# Designing a minibinder against bacterial phosphoglycerate mutase

Target, bacterial phosphoglycerate mutase: MTRTRKLTIYLMRHGHCEGGEMLRGKTDVPLSIVGEEQMWDAWRIISDDIDGARLSILSSPLRRCCDFADALVDDMPEFFERSLQVSPWLSELDFGDWDGVPFAELEACHSDELIAFWQDPLDITPPHGEPVREFHQRVVTGWKELQQQLLKADKDYAMLVTHGGVIRSLMSDVICPGELPAAGLFNAFDLPYGSVVKISLFASEVDGEWQCSGRLHWNF

Starting binder: MTDEERDLERSFRSLVRIFARAQDRNPSDELADNPLMFVALSDSDDLYRLLRVEVPEELARRRR

A model of the two together, with the target as the first chain:
């Protein structure tokens, strides 16, 4: 007898941050006051969609995500199964030596390297940075591990507090499973600060392992 | 003009200069697609808009 389940997973992009414009991956800036408001507004969207369910809550370890996620769980524990799970796979791409560096300095010191990366971002990596192919792979791996974790624990609902790159990577995997992210598809998603994405996963158990098929909600 | 707006303008000017040089070396339609993937990973909405719209429009203006 094949067992079937449905998971509902909400992806929340962090809000506006302090620190100005930069390549921002590992650089650990806080949310601005506007950014905090954006994320509380995003929570209202999610909480209005929940019909009595409790969420498992996961967050990127970066302050712009986990500061809000911690405050939310502390303020509203009745909506959540347990304490926050901090999950490194939800972190944004690490830009290595370029992370947090003003563009005037990148222009002066790294212009040719930046151009090379720009022209082939899948195969050229910032010095000491994270390759985009490895970024996508860790995100998809973490996503599949989360699916198994939730299903084996009989949990049907999760909320992930994360970054635009991670969300785009997950949306790409839902639309084109098992494929590398295409620039055209990746760029088609407009994800403002505080955006919420809803994904339904339809799961079947085969030989003790769960197999999932995802659907993005068009009109959430 | 705020300090934030001045910083954005400086970033815009730097990006235009970087990618004008790249475009002069290798004019290619794929440059527009690759910059957007790079920017989509950068975690900044203003930077995303700069590189998706404003920098490409400025580069196009300079070519004609």
């Amino acid at each position: 007898m094949t067992r079937t389940r449905k998971l509902t997973i909400y992806l929340m992009r962090h809000g506006h941050c302090e620190g100005g414009e930069m390549l921002r991956g590992k650089t650990d800036v806080p949310l601005s006051i506007v950014g905090e408001e954006q994320m509380w507004d995003a929570w209202r969207i999610i909480s209005d969609d929940i019909d009595g369910a409790r969420l498992s809550i996961l967050s990127s370890p970066l302050r712009r995500c986990c500061d809000f996620a911690d405050a939310l769980v502390d303020d509203m524990p009745e909506f959540f199964e347990r304490s926050l799970q901090v999950s490194p796979w939800l972190s944004e791409l690490d830009f290595g030596d370029w992370d947090g560096v003003p563009f005037a300095e990148l222009e002066a010191c790294h212009s040719d390297e930046l151009i090379a990366f720009w022209q082939d971002p899948l195969d050229i990596t910032p010095p000491h940075g994270e390759p985009v192919r490895e970024f996508h792979q860790r995100v998809v791996t973490g996503w599949k591990e989360l699916q198994q974790q939730l299903l084996k624990a009989d949990k049907d609902y999760a909320m992930l507090v994360t970054h635009g790159g991670v969300i785009r990577s997950l949306m790409s995997d839902v639309i084109c499973p098992g494929e590398l992210p295409a620039a055209g598809l990746f760029n088609a998603f407009d994800l403002p600060y505080g955006s919420v994405v809803k994904i339904s996963l339809f799961a079947s158990e085969v030989d003790g392992e769960w197999q999932c098929s995802g659907r993005l909600h068009w009109n959430f | 003009m705020t300090d934030e707006e001045r910083d954005l303008e400086r970033s815009f000017r730097s990006l235009v200069r970087i990618f004008a040089r790249a475009q002069d070396r290798n004019p290619s339609d794929e440059l527009a697609d690759n910059p957007l993937m790079f920017v989509a990973l950068s975690d900044s909405d203003d930077l995303y808009r700069l590189l998706r719209v404003e920098v490409p429009e400025e580069l196009a203006r300079r070519r004609r």

All structures and binding effects here are model predictions, and experiments might show something different.

## Helix 2, helix 3 and the loop between them

Round 1 makes Leu41Arg + Leu47Phe in the starting design, the initial parent, and gives a far poorer predicted binder. In the parent, Leu41 rests against target Phe186 and Leu47 against target Phe103. The variant cannot be placed reliably, so its contacts are unknown. Burying arginine's charge in a hydrophobic site may be costly, but the bulkier residue at 47 could also contribute.

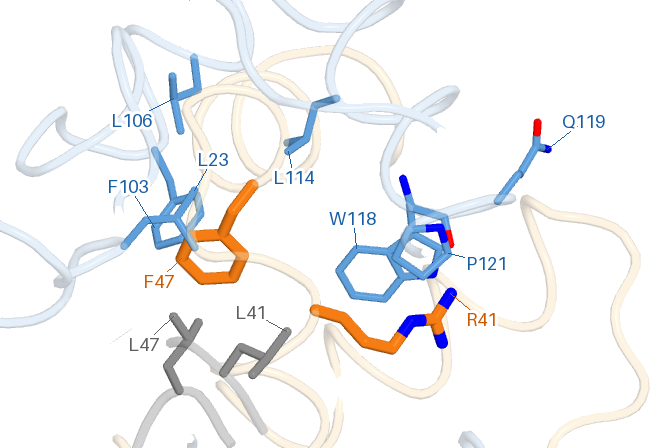
Leu41Arg + Leu47Phe overlaid on the parent's pose, with old side chains gray, new ones orange, and target residues including Leu23, Phe103 and Trp118 blue. Throughout, dashed lines are the polar contacts of just the one model drawn; the text goes by what most predictions agree on, which may be fewer bonds.

Round 2, Ser44Gln + Asp45Trp, is also a much poorer predicted binder. The parent's Ser44, in the loop, hydrogen-bonds to target Glu21. Its Asp45, at the start of helix 3, forms a salt bridge with target Arg13, lies against Pro192 and Tyr193, and hydrogen-bonds to the latter. The variant's pose is uncertain, though tryptophan may simply be too large here.

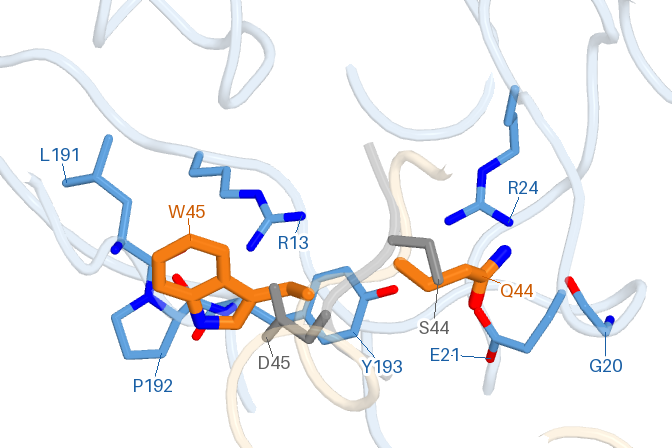
Ser44Gln + Asp45Trp overlaid on the parent's pose, near target Arg13, Glu21, Pro192 and Tyr193.

In round 3, Leu47Arg + Arg52Gln yields a far poorer predicted binder. The parent's Arg52 only grazes target Asn187, whereas its Leu47 has a hydrophobic contact with target Phe103. That makes the new charge at 47 the likelier cause, although there is no dependable pose to check this against.

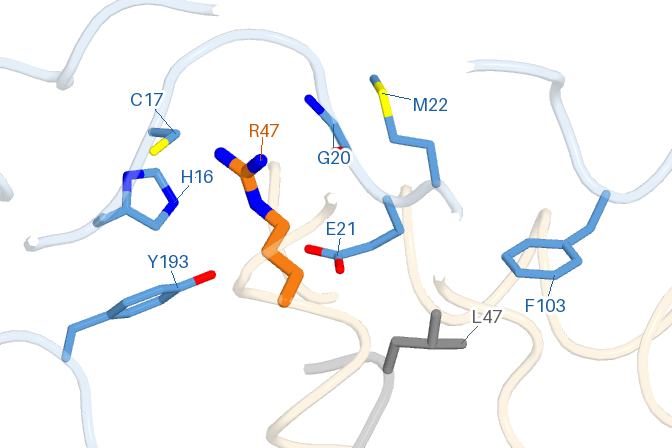
Leu47Arg overlaid on the parent's pose, near target Glu21, Met22 and Phe103.

Round 4 brings Asp45Gln + Leu47Ile, a poorer predicted binder than the parent. Glutamine cannot form the salt bridge to target Arg13, and isoleucine presents a differently branched shape to target Phe103. Both changes are chemically modest, yet the model no longer settles on a placement.

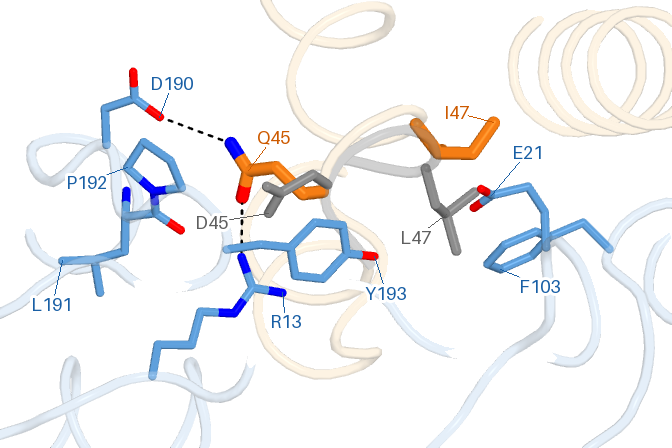
Asp45Gln + Leu47Ile with target Arg13, Glu21, Phe103 and Tyr193.

With Leu41Tyr + Asp45Ile, round 5 produces a much poorer predicted binder. A large ring with a hydroxyl replaces the leucine beside target Phe186, and a branched hydrocarbon replaces the acid beside target Arg13. Either could be a bad fit, and the pose is too uncertain to tell.

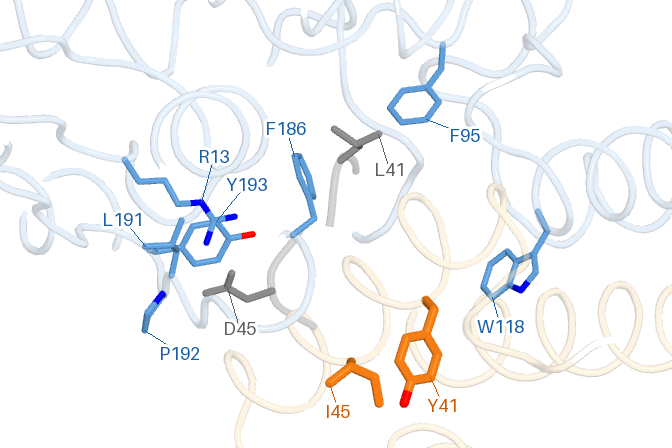
Leu41Tyr + Asp45Ile overlaid on the parent's pose, near target Arg13, Phe95, Phe186 and Tyr193.

Round 6, Asp33Ala + Leu41Met, is a far better predicted binder. The binder's Met41 keeps the contact with target Phe186 and also reaches Leu93, suggesting that a flexible, unbranched chain suits this hydrophobic recess. Binder residue 33 hydrogen-bonds to target Asn187 through its backbone, so alanine preserves that bond. Nearby, binder Met37 gains contact with target Phe186, while binder Ser14 loses target Phe103. Neither mutation can take sole credit, and both carry forward in the new parent.

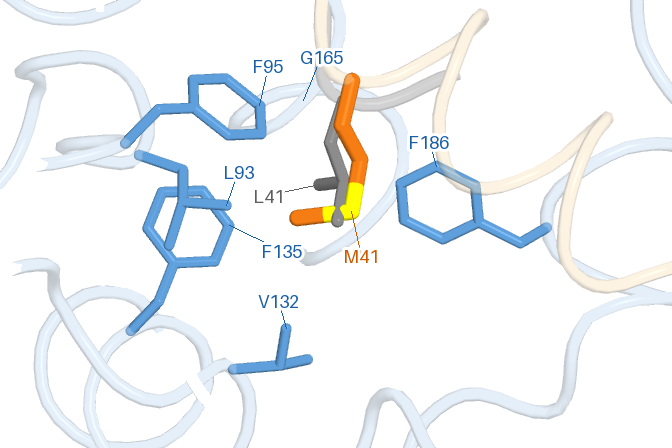
Leu41Met among target Leu93, Phe95, Phe135 and Phe186.

## Helix 1 and the neighbouring helices

Round 7 adds Ile18Leu + Phe19Ile, making a far poorer predicted binder. The parent's Ile18 sits among target Glu107, Leu114, Ile115 and Trp118. Leucine keeps these neighbours and adds Ser111, while binder Ile19 meets target Trp118, which the phenylalanine only brushed. Binder Leu47 loses touch with target Glu21, but the contacts do not explain so large a drop.

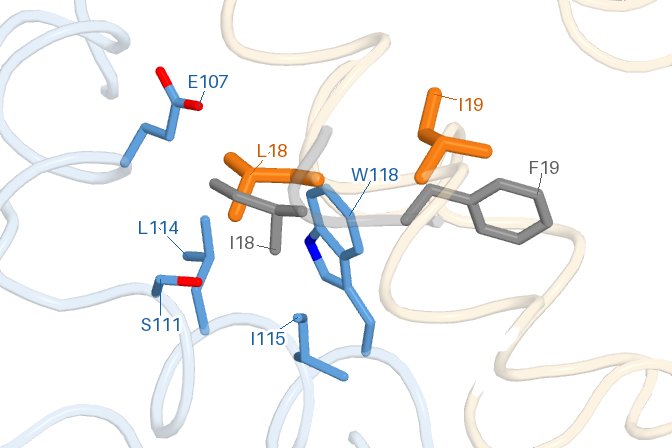
Ile18Leu + Phe19Ile with target Glu107, Leu114, Ile115 and Trp118.

In round 8, Ile18Met + Arg52Lys gives a much poorer predicted binder. The binder's Met18 holds on to target Leu114 and Trp118 but loses Glu107 and Ile115. Its Lys52 retains the salt bridge that arginine makes to target Asp190 in this parent and adds a hydrogen bond to the Asn187 backbone. Binder Asp7 and Leu8 come away from target Glu21, so helix 1 may be less well seated.

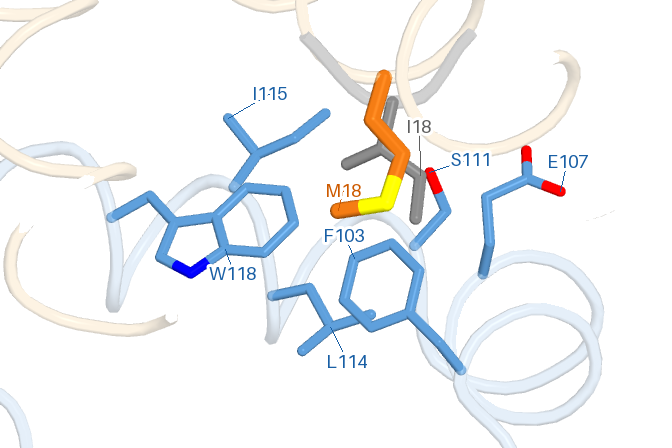
Ile18Met with target Glu107, Leu114, Ile115 and Trp118.

Ile18Met + Arg25Gln, in round 9, is a far poorer predicted binder as well. The parent's Arg25 pairs with the charge of target Asp112 and leans on Ile115. Glutamine gives up that charge pairing, but without a trustworthy pose the loss cannot be assigned to either mutation.

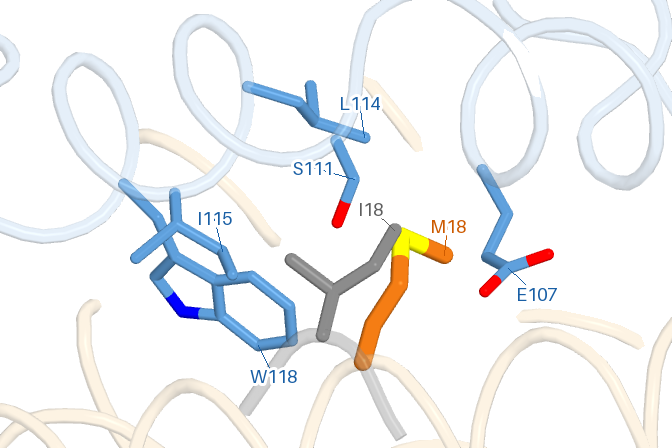
Ile18Met near target Ser111, Leu114, Ile115 and Trp118.

Round 10 introduces Leu15Tyr + Arg49Met, and the result is a much poorer predicted binder. The parent's Leu15 touches both Phe103 and Trp118 of the target, while its Arg49 scarcely reaches target Pro192. Tyrosine may crowd the space by those aromatic rings, though the variant's placement is unresolved.

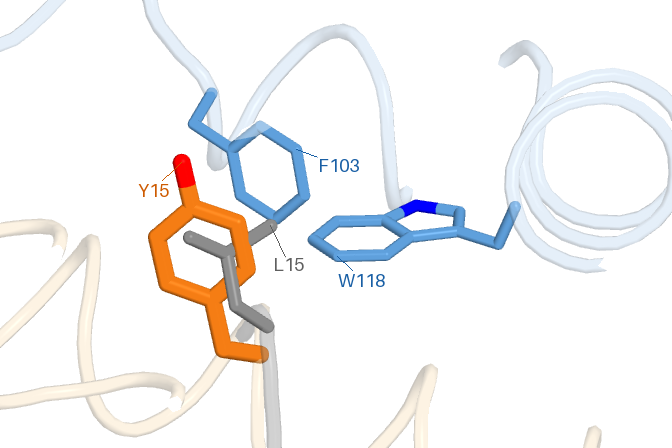
Leu15Tyr with target Phe103 and Trp118.

Round 11, Asp45Ala + Ala60Glu, makes a far poorer predicted binder. Alanine at 45 lacks the carboxylate that engages target Arg13 and the Tyr193 backbone. Binder Ala60 has no lasting contact with the target, which points toward position 45, but no reliable pose emerges and an indirect effect of the new glutamate remains possible.

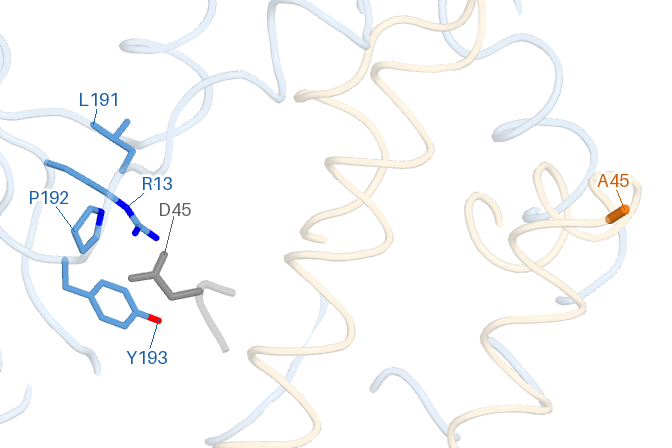
Asp45Ala overlaid on the parent's pose, near target Arg13, Pro192 and Tyr193.

In round 12, Ile18Met + Pro35Phe gives a far better predicted binder. The binder's Met18 trades target Ile115 for Ser111 while keeping Glu107, Leu114 and Trp118. On helix 2, Phe35 lies against target Trp118 as proline did, but offers a broad aromatic face. Binder Ala22 and Leu31 also gain contact with that tryptophan, although Leu15 loses it.

Better enclosure of target Trp118 is a plausible explanation. Met18 also appears in the much poorer variants of rounds 8 and 9, so it does not guarantee a gain, and Phe35 is not tested alone. The pair carries forward in the new parent.

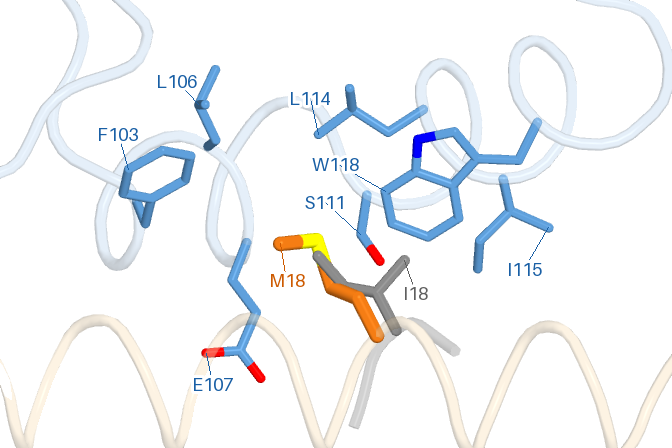
Ile18Met among target Glu107, Ser111, Leu114, Ile115 and Trp118.

## The target's aromatic patch and Glu21 loop

Round 13 makes Phe38Trp + Leu47Phe, a much poorer predicted binder. The parent's Phe38, on helix 2, nestles among target Leu23, Phe95, Leu114, Phe117 and Trp118. Tryptophan loses Phe95 and reaches Phe103 and Leu106 instead. Binder Phe47 keeps leucine's partners, target Glu21 and Phe103, but binder Asp7 lets go of Glu21. The larger rings may push the binder out of its seat, so touching more residues need not mean fitting better.

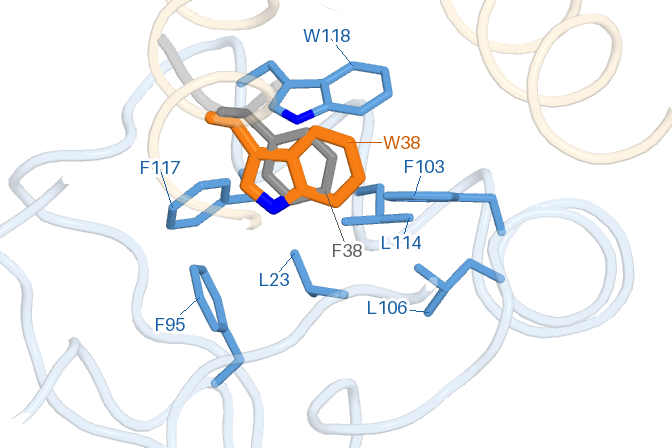
Phe38Trp among target Leu23, Phe95, Phe103, Phe117 and Trp118.

With Asp7Asn + Phe38Leu, round 14 yields a poorer predicted binder. The binder's Asn7 preserves the hydrogen bond to the backbone of target Glu21, though not the packing against that residue. Its Leu38 keeps target Phe117 and Trp118 and picks up Pro121, but no longer reaches Leu23, Phe95 or Leu114. Leucine probably underfills a pocket that, judging also from round 13, matches phenylalanine's size.

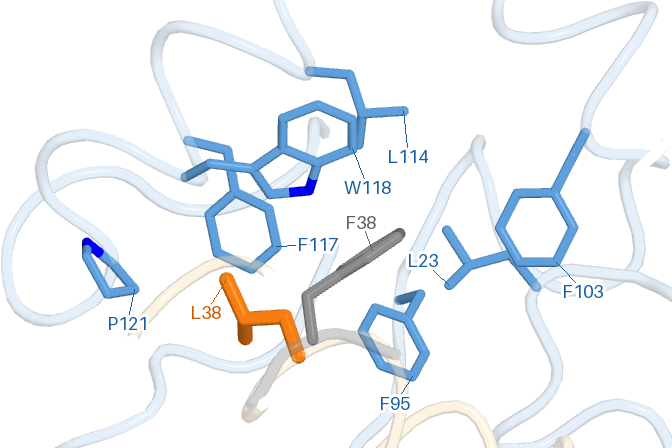
Phe38Leu among target Leu23, Phe95, Leu114, Phe117, Trp118 and Pro121.

Round 15, Ser11Phe + Tyr48Ser, is a poorer predicted binder. On helix 1, Phe11 extends serine's contacts with target Glu21 and Phe103 to Pro102 and Ala104, while binder Asp7 detaches from Glu21. On helix 3, Ser48 loses tyrosine's hydrogen bond to the backbone of target Asn187 and finds no stable replacement. The added hydrophobic surface apparently does not make up for these losses.

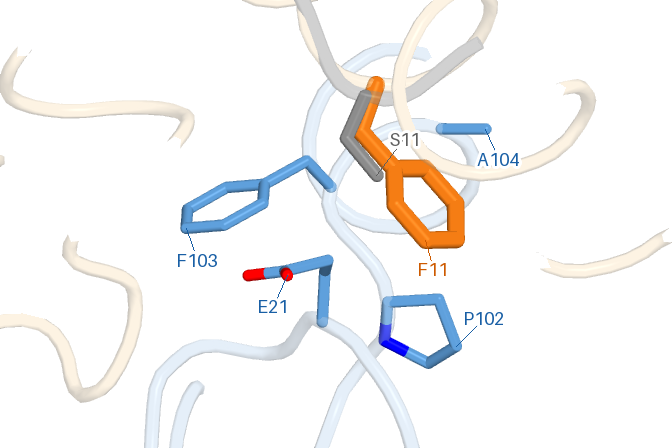
Ser11Phe with target Glu21, Pro102, Phe103 and Ala104.

## Charged contacts and the recess at target Phe186

In round 16, Arg25Ala + Ala33Asp is about as good a predicted binder as the parent, which is retained. The binder's Ala25 gives up the salt bridge to target Asp112 and the contact with Ile115. Its restored Asp33 makes the same backbone hydrogen bond to target Asn187. Unless the effects cancel, neither side chain matters much in this parent, which cautions against blaming round 9 on the lost salt bridge alone.

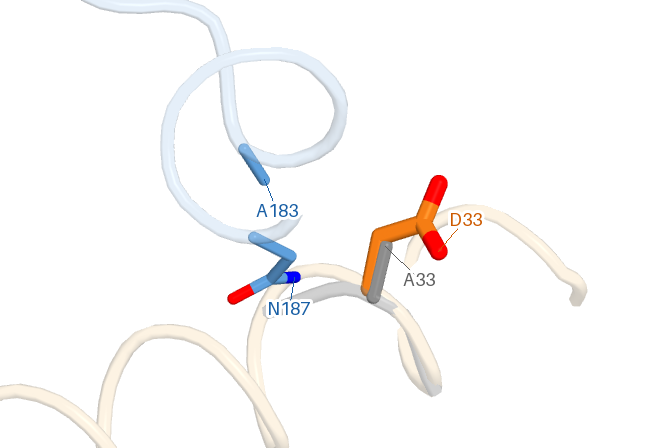
Ala33Asp with target Ala183 and Asn187.

Round 17 pairs Asp45Ala + Arg52Glu and gives a poorer predicted binder. The binder's Ala45 stays against target Tyr193 and hydrogen-bonds to it through its own backbone, but loses Arg13 and Pro192. Binder residue 52 is marginal throughout, skimming target Asp190 as arginine and Asn187 as glutamate. The reduced contact at 45 may be responsible, as may the charge reversal near target Asp190.

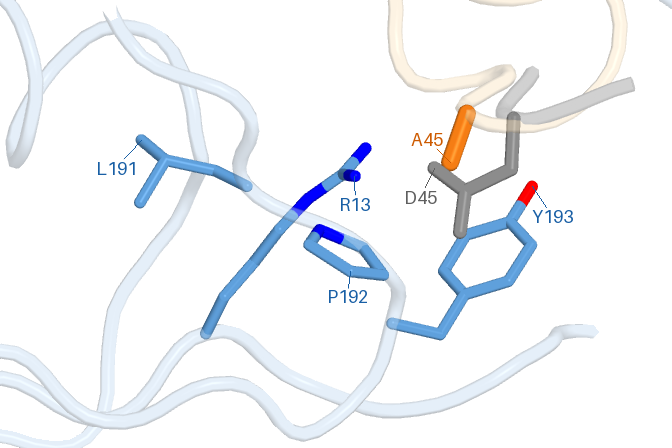
Asp45Ala with target Arg13, Pro192 and Tyr193.

Met41Leu + Asp45Pro, in round 18, is neither a clearly better nor a clearly poorer predicted binder, and the parent stays. The binder's Leu41 keeps target Phe186 but loses methionine's reach to Leu93 and Phe135. Its Pro45 forms no salt bridge, yet fits against target Arg13, Pro192 and Tyr193. Proline often suits the start of a helix, so its shape may compensate for the missing charge. Neither Met41 nor an acid at 45 appears indispensable in this combination.

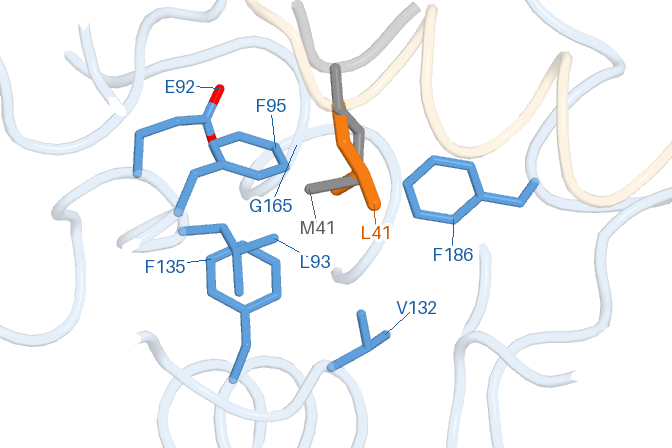
Met41Leu among target Leu93, Phe95, Phe135 and Phe186.

## The whole interface

The best design overall comes from round 12. It carries Ile18Met + Asp33Ala + Pro35Phe + Leu41Met and is a far better predicted binder than the start, with a confidently modelled interface.

Final binder: MTDEERDLERSFRSLVRMFARAQDRNPSDELAANFLMFVAMSDSDDLYRLLRVEVPEELARRRR

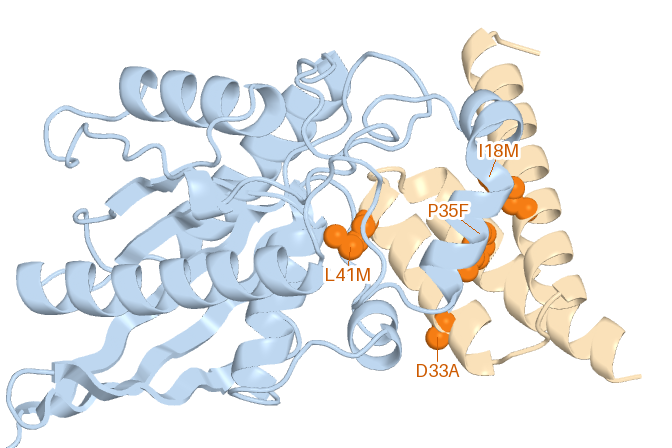
The final complex, with the target pale blue, the binder pale orange, and the side chains that differ from the start as orange spheres.

The predictions favor a closely fitted hydrophobic centre around target Trp118, formed by binder Met18, Ala22, Leu31, Phe35 and Phe38. Met18 and Phe35 are supported as a pair, and variants with either a larger or a smaller residue at 38 fare worse. Binder position 41 suits methionine or leucine against target Phe186, and positions 15 and 47 do best as leucine against target Phe103.

Around this centre, the favored design keeps a polar network. Binder Asp43, never varied here, forms salt bridges with target Arg13, Arg24 and Arg64. Position 45 suits aspartate, or proline in the one combination tried, both of which touch target Arg13, Pro192 and Tyr193. Binder Tyr48 and the backbone at 33 and 37 hydrogen-bond to target Asn187, while binder Arg17 and Arg21 pair with target Glu107. The side chains at binder positions 25 and 33 look more forgiving.

Because the mutations all come in pairs, advice on any single position is an inference. With that limit, the predictions favor avoiding arginine at binder positions 41 and 47, aromatic rings at 15, 41, 45 and 47, and changes that pull helix 1 away from target Glu21.